Target: chorismate mutase from Methanomassiliicoccales, possibly one domain of it: MDLETLREEIRKKDSMIIELIAERTALAEEIAKVKIETNEPLRDLEVEKKVITRYIDEGVSKGLSADTMKTVASALITEAVESESRLMNEDSGNLPAIGNADRQHLADDDK

Starting binder, an antibody Fv, with residues numbered sequentially along each chain (H: heavy, L: light): VH: EVQLQQSGTVLARPGASVKMSCEASGYISSYEIIHWVKQRPGQGLEWIGAILPGNGGTSYIQKFKGKAKLTAVTSTTSVYMELSSLTNEDSAVYYCTLFDYDEMKNYWGQGTLVTVSA VL: EIVLTQSPVTLSVTPGDSVSLSCRASRDVSDFVHWFQQTSHESPRLLIKYASTLQSGIPSRFSGSGSGTDFTLSINSVETEDFGMYFCQQVLNHPRTFGGGTKLEIK

Structure prediction before any mutation:
């Protein structure tokens, strides 16, 4: 393939990646809704480390660098946490009074 | 519950090859990675490499590149390790292990003993 | 490759003693270190994940600490079933690597 054809293929891959990130974030929001209904913490740092470790392991097995996979996983976790925080703010008027300590434990959970 | 069942003891001569298996029973996801670890008698643990069974992606520590070959059958819970050009230094127990990221549980096979003797 | 150095190589104690085992990494691994226990003729068992998180089912006398390059496994009041080998493993980088191990034995 020539250079312009390869660049077109990369642009197609970028669109697919962006769509998957949006879908992943939407699932994180659905998980957050379940956790609110069951009164579970939204953010779980252990789960965050599990995600990072998984991305490193799987990515390296596919020939990608561990540093890159750590960065990608961290960015995805950040996006999910920000989306979950927006959801929490939208529902604040409908929830029982929640102490400041509970809000300090908002979890990034993309199970 | 996951159980990792490894193949039985191997007696081999120098220069031969052996192929051992690790079969997972129970539910594991297609993204679970199976790692292989060597332990010589009375010595510590050495990480050999890992395989993603779903599509066969592998990673090895430099010492074992060319010595160990990890394979899996697509859509199966079975993986294999082949050791080539055996020497006495290859006499060891070989473990397979995985970490279930959903349950945060770590599973180890029972080990496969390889004995290389003239 | 990241080298993990465990010390001491052997630690002889009496049941009831409290001990600390050291693991030092050649490069920063954040808190991505696991600790394993191995008794004779058995597969290793995970004790501590991510430097300080106690694995489900492990007695609370085990604890872990550290970040970066310096990690410690502590056993408060050693019991007879605790004698055996202890290994640290870093999981931030590939290849994954183990420390050389510390043998905990009865004095």
């Amino acid at each position: 393939m020539d250079l312009e054809t390869l660049r077109e293929e990369i642009r197609k891959k970028d669109s697919m990646i962006i769509e998957l990130i949006a879908e992943r974030t939407a699932l994180a929001e659905e998980i957050a809704k379940v956790k609110i209904e069951t009164n579970e913490p939204l953010r779980d740092l252990e789960v965050e480390k599990k995600v990072i470790t998984r991305y490193i392991d799987e990515g390296v097995s596919k020939g990608l660098s561990a540093d890159t996979m750590k960065t990608v996983a961290s960015a995805l976790i950040t996006e999910a946490v920000e989306s979950e925080s927006r959801l929490m703010n939208e529902d604040s008027g409908n929830l029982p009074a929640i102490g400041n300590a509970d809000r300090q434990h908002l979890a990034d959970d993309d199970k | 519950e996951v159980q990792l069942q490894q193949s039985g003891t191997v007696l081999a001569r120098p220069g031969a090859s052996v192929k051992m298996s690790c079969e997972a029973s129970g539910y594991i996801s297609s993204y679970e990675i199976i790692h292989w670890v060597k332990q010589r008698p009375g010595q510590g643990l050495e990480w050999i490499g890992a395989i993603l069974p779903g599509n066969g992606g592998t990673s090895y520590i430099q010492k074992f590149k060319g010595k160990a070959k990890l394979t899996a059958v697509t859509s199966t819970t079975s993986v294999y390790m082949e050791l080539s050009s055996l020497t006495n230094e290859d006499s060891a127990v070989y473990y397979c292990t995985l970490f279930d990221y959903d349950e945060m549980k770590n599973y180890w096979g029972q080990g496969t003993l390889v004995t290389v003797s003239a | 490759e990241i080298v993990l150095t465990q010390s001491p190589v052997t630690l002889s104690v009496t049941p009831g003693d409290s001990v600390s085992l050291s693991c030092r990494a050649s490069r920063d691994v954040s808190d991505f270190v696991h600790w394993f226990q191995q008794t004779s003729h058995e597969s290793p068992r995970l004790l501590i994940k991510y430097a300080s998180t106690l694995q489900s089912g492990i007695p609370s006398r085990f604890s872990g600490s550290g970040s970066g390059t310096d990690f410690t496994l502590s056993i408060n009041s050693v019991e007879t079933e605790d004698f055996g080998m202890y290994f640290c493993q870093q999981v931030l980088n590939h290849p994954r690597t183990f420390g050389g191990g510390t043998k905990l034995e009865i004095k």

Every structure and every outcome below was computed by a structure prediction model, and none has been checked by experiment.

## Variant 1: H:T58N with L:H94R

Introduced into this binder, H:T58N together with L:H94R was predicted to be a large setback for binding, so the parent was kept. In the parent, H:Thr58 in CDR-H2 had only marginal contact with target Val60 and Ser61. L:His94 in CDR-L3 did more, hydrogen bonding to target Asp57 and lying against Asp57 and Val60. With both edits in place, neither new residue was confidently placed. Arginine's charge could in principle suit Asp57, so charge alone does not explain the loss, and the two edits were not separated.

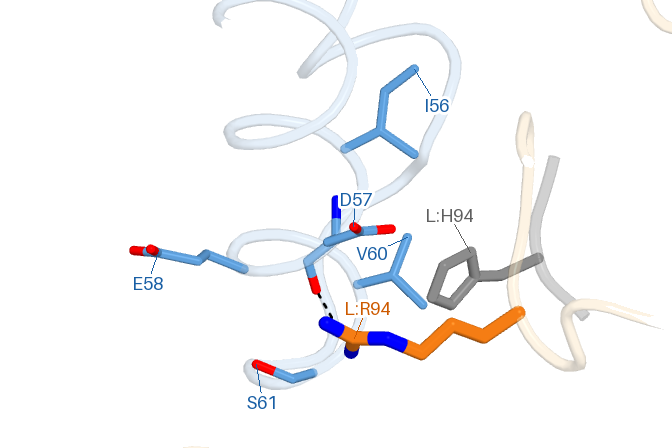
L:H94R near target Ile56, Asp57, Glu58, Val60 and Ser61, with the old side chain in gray, the new one in orange and target residues in blue. Throughout, dashed lines are the polar contacts of just the one model drawn; only those that persist from model to model count as bonds in the text.

## Variant 2: H:G57S with L:D31R

When H:G57S and L:D31R were introduced into the parent, predicted binding to the target declined sharply, and the parent stood. H:Gly57 in CDR-H2 had only grazed target Ser61, whereas L:Asp31 in CDR-L1 had formed a salt bridge with target Lys49. The variant had no reliable predicted interface. A likely contributor was the reversal of charge at L:31, which would set arginine against a lysine of like charge.

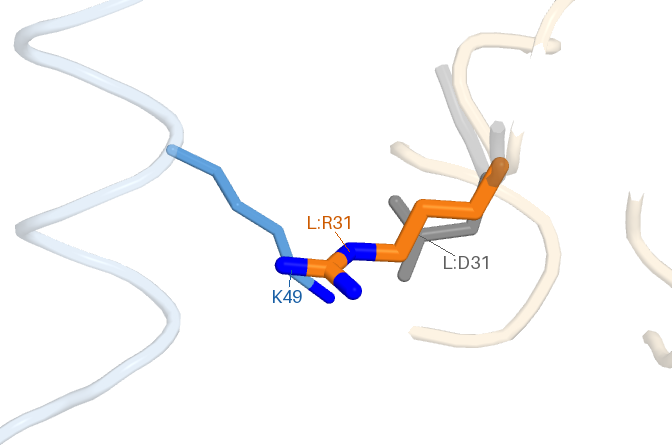
L:D31R laid onto the earlier design's pose, with target Lys49.

## Variant 3: H:G57Y with H:D102T

Once H:G57Y and H:D102T were combined, binding was expected to decrease greatly relative to the parent, which was retained. H:Gly57 made slight contact with target Ser61, and H:Asp102 in CDR-H3 hydrogen bonded to target Lys50 through its backbone. Neither replacement was placed with confidence. Tyrosine is far bulkier than glycine and threonine lacks aspartate's negative charge near Lys50; either change may have contributed, but the pair leaves them unresolved.

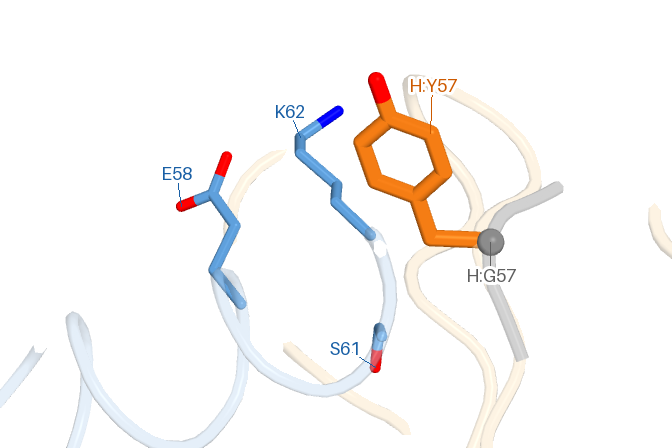
H:G57Y laid onto the earlier design's pose, with target Glu58, Ser61 and Lys62.

## Variant 4: H:T58H with L:F32N

With the parent as the baseline, H:T58H plus L:F32N was predicted to lower affinity for the target by a wide margin, and the parent was unchanged. H:Thr58 sat at the edge of the interface, close to target Val60 and Ser61. L:Phe32 in CDR-L1 lay against target Lys49 and Ile52. No dependable interface was predicted for the variant. The loss is consistent with replacing a large aromatic ring by a small polar side chain beside Ile52, though H:T58H may also have mattered.

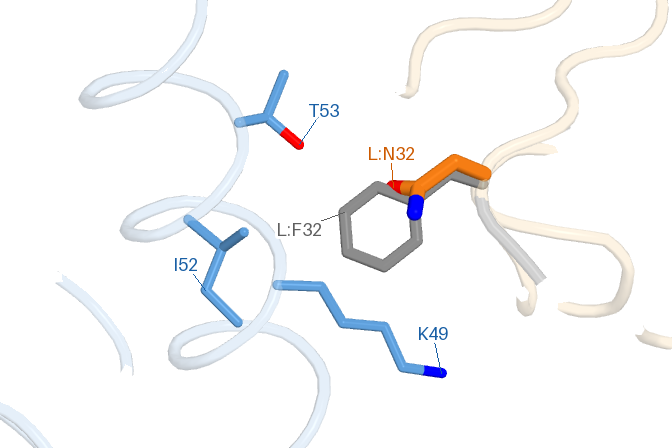
L:F32N laid onto the earlier design's pose, with target Lys49, Ile52 and Thr53.

## Variant 5: L:F32R with L:L92V

Predicted binding after L:F32R and L:L92V was much weaker, and the parent was kept. L:Phe32 had covered target Lys49 and Ile52, while L:Leu92 in CDR-L3 had rested on target Lys70. Neither new side chain had a trustworthy position. Arginine at L:32 would bring positive charge towards Lys49 and remove the aromatic ring, a plausible cause of trouble. The smaller valine at L:92 could not be judged separately.

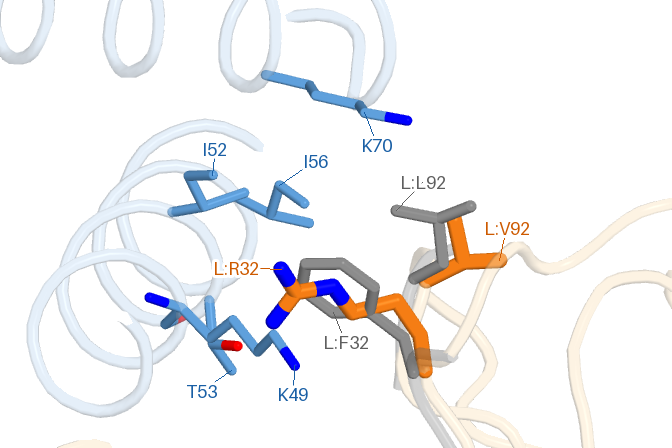
L:F32R and L:L92V laid onto the earlier design's pose, with target Lys49, Ile52, Thr53, Ile56 and Lys70.

## Variant 6: L:S30E with L:L92I

Introduced into this binder, L:S30E with L:L92I was predicted to be an improvement for binding, and the variant became the new parent. L:Ser30 in CDR-L1 had made no steady contact with the target; L:Glu30 formed a salt bridge with target Lys70. L:Ile92 kept the contact with Lys70 that leucine had made. The new pairing of opposite charges probably helped, although the edits were not tested apart.

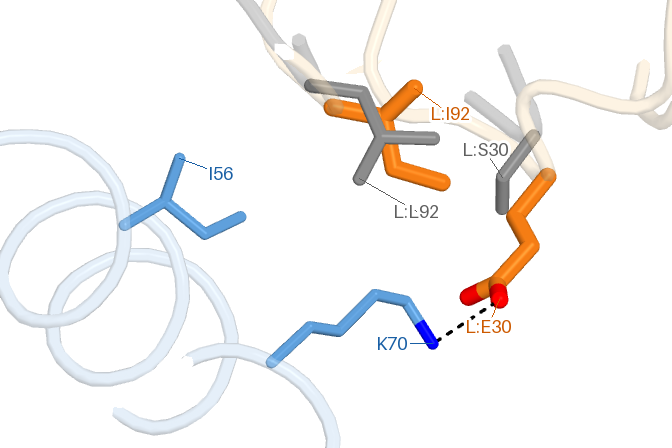
L:S30E and L:L92I, with target Ile56 and Lys70.

## Variant 7: H:D102N with L:I92H

When H:D102N and L:I92H were introduced into the parent, predicted binding to the target declined sharply, and neither edit was carried forward. In this parent, H:Asp102 formed a salt bridge with target Lys50 and also lay against Lys111, while L:Ile92 covered Lys70. The variant gave no confident placement for either replacement. Asparagine is neutral and cannot keep the salt bridge, which may account for part of the loss; the effect of histidine at L:92 remained unclear.

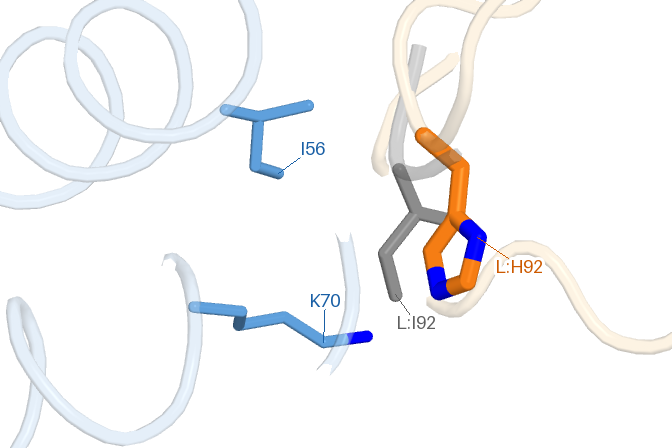
L:I92H, with target Ile56 and Lys70.

## Variant 8: H:L52M with L:N93D

Once H:L52M and L:N93D were combined, binding was expected to increase relative to the parent, and both edits were carried forward. H:Leu52 in CDR-H2 had lain against target Glu58; H:Met52 touched Glu58 and Ser61. In CDR-L3, L:Asn93 had brushed target Ala66 and Asp67, and L:Asp93 touched only Ala66, again lightly. A backbone-to-backbone hydrogen bond between H:Thr58 and Ser61 was lost. Methionine's longer, flexible side chain may explain the wider contact, but the predicted gain belongs to the pair.

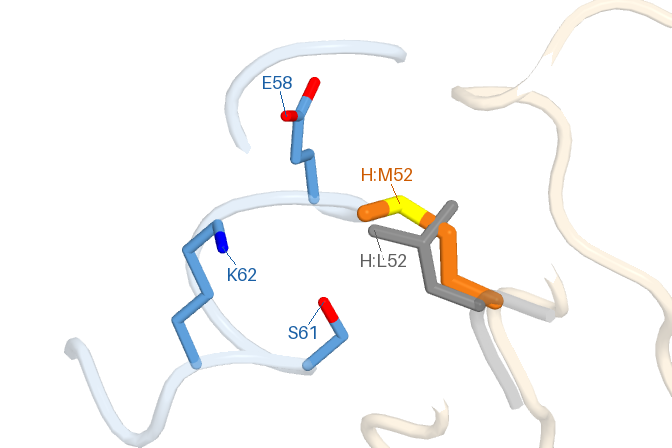
H:L52M, with target Glu58, Ser61 and Lys62.

## Variant 9: H:M104Y with L:T53I

With the parent as the baseline, H:M104Y plus L:T53I was predicted to raise affinity for the target, and the variant became the new parent. H:Met104 in CDR-H3 had covered target Glu46 and Lys50; H:Tyr104 kept only Lys50. L:Ile53 in CDR-L2 rested on Glu46, which L:Thr53 had merely grazed. Elsewhere, H:Tyr101 gave up its contacts with Lys50, including a backbone hydrogen bond, and lay against Asp57. L:Tyr50 reached Lys50, although L:Lys49 also came close to that like-charged residue. The larger isoleucine may have helped cover Glu46, but the edits cannot be ranked individually.

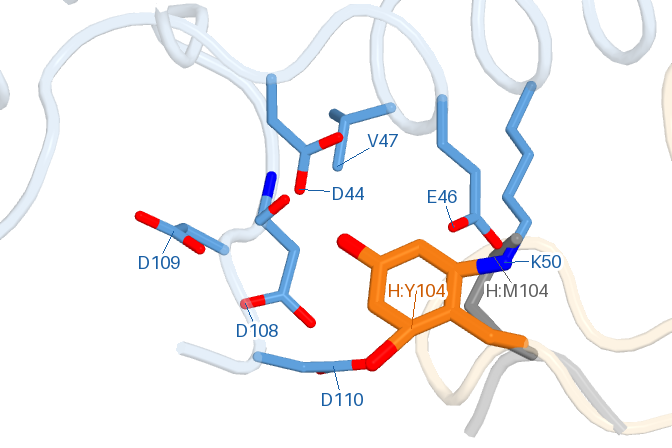
H:M104Y, with target Asp44, Glu46, Val47, Lys50 and Asp108 to Asp110.

## Variant 10: H:M52F with L:I92L

Predicted binding after H:M52F and L:I92L was weaker, and the parent was kept. H:Phe52 still lay against target Glu58 but lost the contact with Ser61 that methionine had made. L:Leu92 covered Lys70 just as isoleucine had. L:Tyr50 lost its contact with Lys50, and L:Lys49 no longer sat near that lysine. The rigid phenylalanine ring may have fitted less well beside Ser61, but the two edits were not isolated.

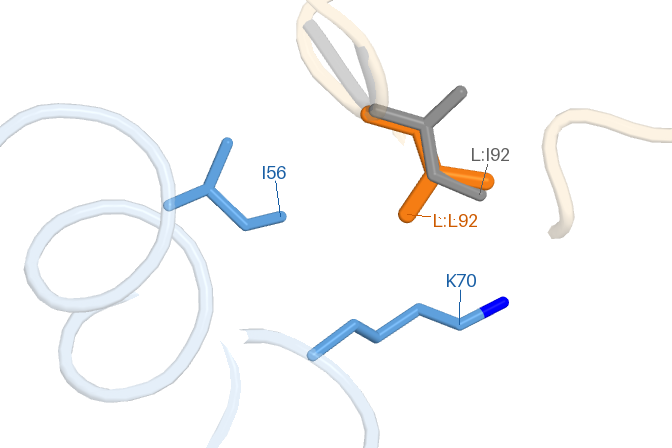
L:I92L, with target Ile56 and Lys70.

## Variant 11: H:M52F with L:H94I

Introduced into this binder, H:M52F with L:H94I was predicted to be a setback for binding, and the parent stayed in place. H:Phe52 again kept target Glu58 and lost Ser61. L:His94 had hydrogen bonded to Asp57 and touched Asp57 and Val60; L:Ile94 kept only Val60. H:Tyr101 also stopped lying against Asp57. Isoleucine cannot form a side-chain hydrogen bond, so lost polar contact with Asp57 probably contributed, alongside any cost from H:M52F.

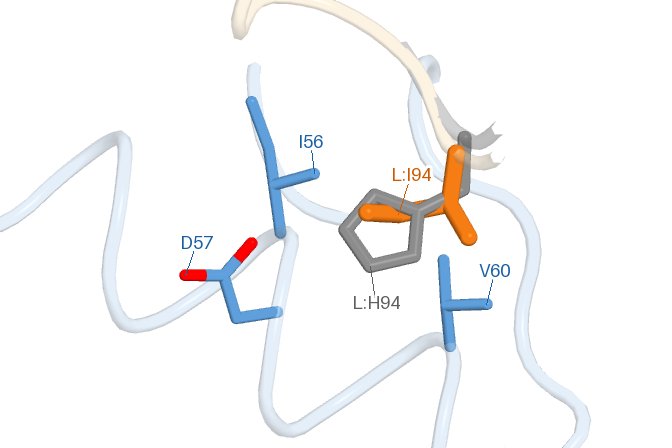
L:H94I, with target Ile56, Asp57 and Val60.

## Variant 12: H:S59D with H:Y104Q

When H:S59D and H:Y104Q were introduced into the parent, predicted binding to the target declined, and the parent was retained. H:Ser59 in CDR-H2 had only brushed target Val60, which H:Asp59 contacted more fully. H:Gln104 touched both Glu46 and Lys50, where tyrosine had touched Lys50 alone. H:Tyr101 regained a backbone hydrogen bond to Lys50 but left Asp57, and L:Tyr50 left Lys50. One possible reason is the poor match between a charged aspartate and nonpolar Val60; more contacts at the edited positions did not bring a better prediction.

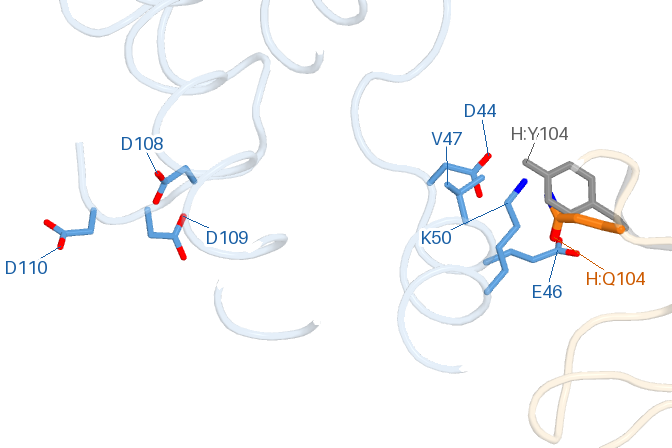
H:Y104Q, with target Asp44, Glu46, Val47, Lys50 and Asp108 to Asp110.

## Variant 13: H:Y101N with L:D93S

Once H:Y101N and L:D93S were combined, binding was expected to decrease relative to the parent, which was kept. H:Tyr101 in CDR-H3 had lain against target Thr53, Arg54 and Asp57 and hydrogen bonded to Asp57. H:Asn101 retained none of these, making only a backbone hydrogen bond to Lys50. L:Ser93 touched Ala66 as lightly as aspartate had. The loss of a large aromatic side chain is the likelier cause, though L:D93S was not tested alone.

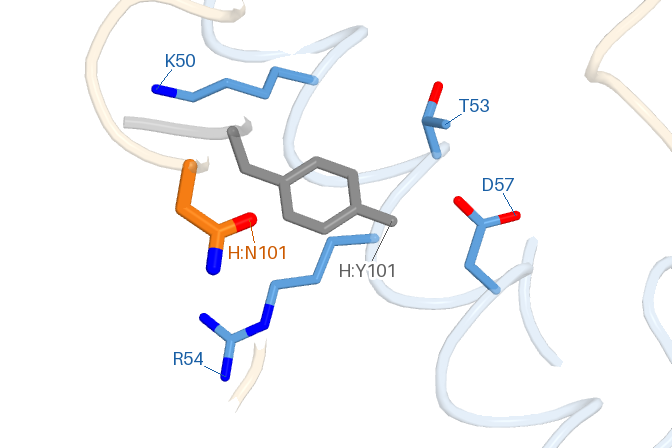
H:Y101N, with target Lys50, Thr53, Arg54 and Asp57.

## Variant 14: H:Y101I with L:H94L

With the parent as the baseline, H:Y101I plus L:H94L was predicted to lower affinity for the target by a wide margin, and the parent was unchanged. H:Ile101 kept contact with target Arg54 but lost Thr53 and Asp57. L:Leu94 kept Val60 and also lost Asp57. Both edits replaced side chains that hydrogen bonded to Asp57 with ones that cannot, a plausible reason for the size of the drop.

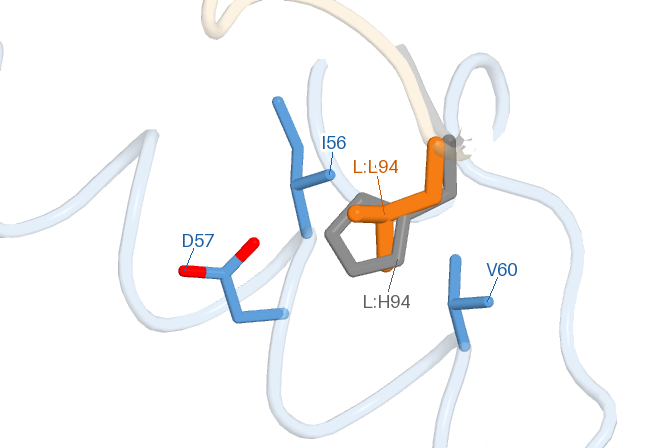
L:H94L, with target Ile56, Asp57 and Val60.

## Variant 15: H:Y104F with L:Y50W

Predicted binding after H:Y104F and L:Y50W was weaker, and the parent was kept. H:Phe104 still covered target Lys50. L:Tyr50 in CDR-L2 had hydrogen bonded to Thr53 and to the backbone of Lys49; L:Trp50 lost both bonds, though it touched Glu46, Lys49 and Lys50. L:Asp31 and L:Lys49 also lost contacts with Lys49 and Glu46, respectively. The missing hydrogen bonds may have outweighed tryptophan's added bulk, but removal of the hydroxyl at H:104 could also have contributed.

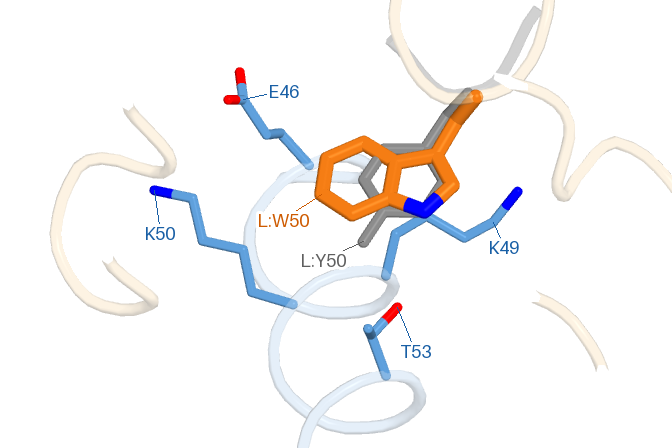
L:Y50W, with target Glu46, Lys49, Lys50 and Thr53.

## Variant 16: H:T58Y with H:S59G

Introduced into this binder, H:T58Y with H:S59G was predicted to be a setback for binding, and neither edit was kept. H:Thr58 had lightly touched target Val60 and Ser61; H:Tyr58 grazed Ser61 and Lys62. H:Ser59 had brushed Val60, and H:Gly59 brushed Ser61. H:Ile33 even gained contact with Glu58. These small changes do not explain the result.

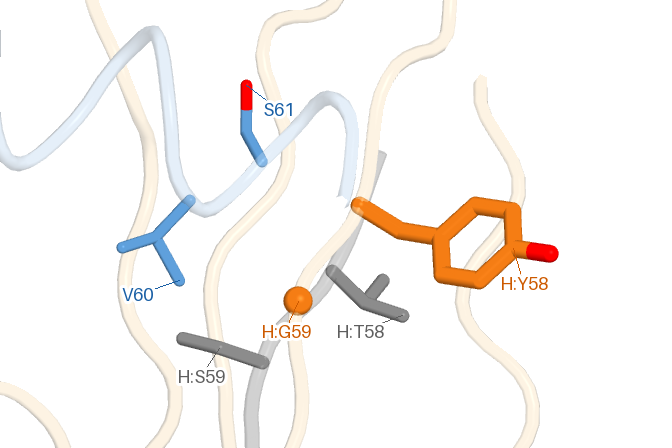
H:T58Y and H:S59G, with target Val60 and Ser61.

## Final design

The best design was the parent established by variant 9, carrying L:S30E, L:L92I, H:L52M, L:N93D, H:M104Y and L:T53I. It was predicted to bind far better than the starting binder, with a confidently modelled interface.

Final binder: VH: EVQLQQSGTVLARPGASVKMSCEASGYISSYEIIHWVKQRPGQGLEWIGAIMPGNGGTSYIQKFKGKAKLTAVTSTTSVYMELSSLTNEDSAVYYCTLFDYDEYKNYWGQGTLVTVSA VL: EIVLTQSPVTLSVTPGDSVSLSCRASRDVEDFVHWFQQTSHESPRLLIKYASILQSGIPSRFSGSGSGTDFTLSINSVETEDFGMYFCQQVIDHPRTFGGGTKLEIK

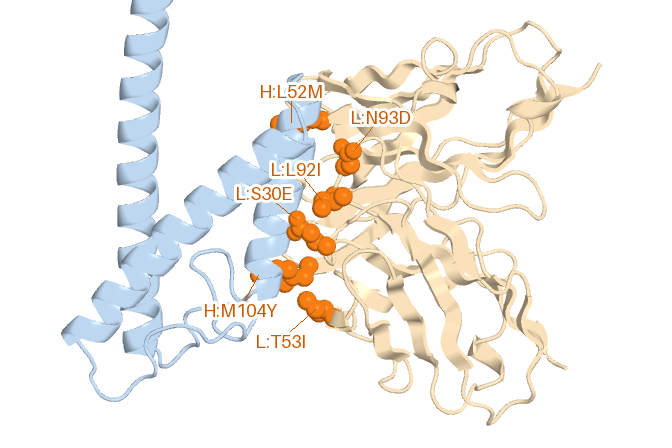
The whole final complex, with the target in pale blue, the binder in pale orange and the side chains that differ from the start as orange spheres.

## What this target wants from a binder

The predictions favored a binder that matched the charges on the target's helical surface. Acidic side chains suited its lysines: L:Asp31 paired with Lys49 and L:Glu30 with Lys70, while H:Asp102 lay near Lys50. Variants that reversed the charge at L:31 or neutralized it at H:102 were predicted to fare much worse, though always alongside another edit.

Around target Asp57, the predictions favored H:Tyr101 and L:His94, which combined contact with hydrogen bonding, and L:Arg96, which formed a salt bridge and was never varied. Asparagine and isoleucine at H:101, and arginine, isoleucine and leucine at L:94, all appeared in variants predicted to be weaker.

Aromatic side chains were favored at L:32, against Lys49 and Ile52, and at L:50, where tyrosine's hydrogen bonds seemed worth more than tryptophan's size. Tyrosine at H:104 was also favored over the alternatives tried, with its partner edits leaving some doubt. Methionine suited H:52 better than phenylalanine in two different pairings, and isoleucine served well at L:53 and L:92, against Glu46 and Lys70.

The predictions advised caution at H:57, H:58 and H:59. These residues made only light contact, yet every variant that changed them ranked lower, and the contacts did not establish why. Above all, the predictions favored keeping like charge away from the lysines and preserving polar contact with Asp57. They also gave no support for judging an edit by its number of contacts alone, since some variants gained contacts and were still predicted to bind less well.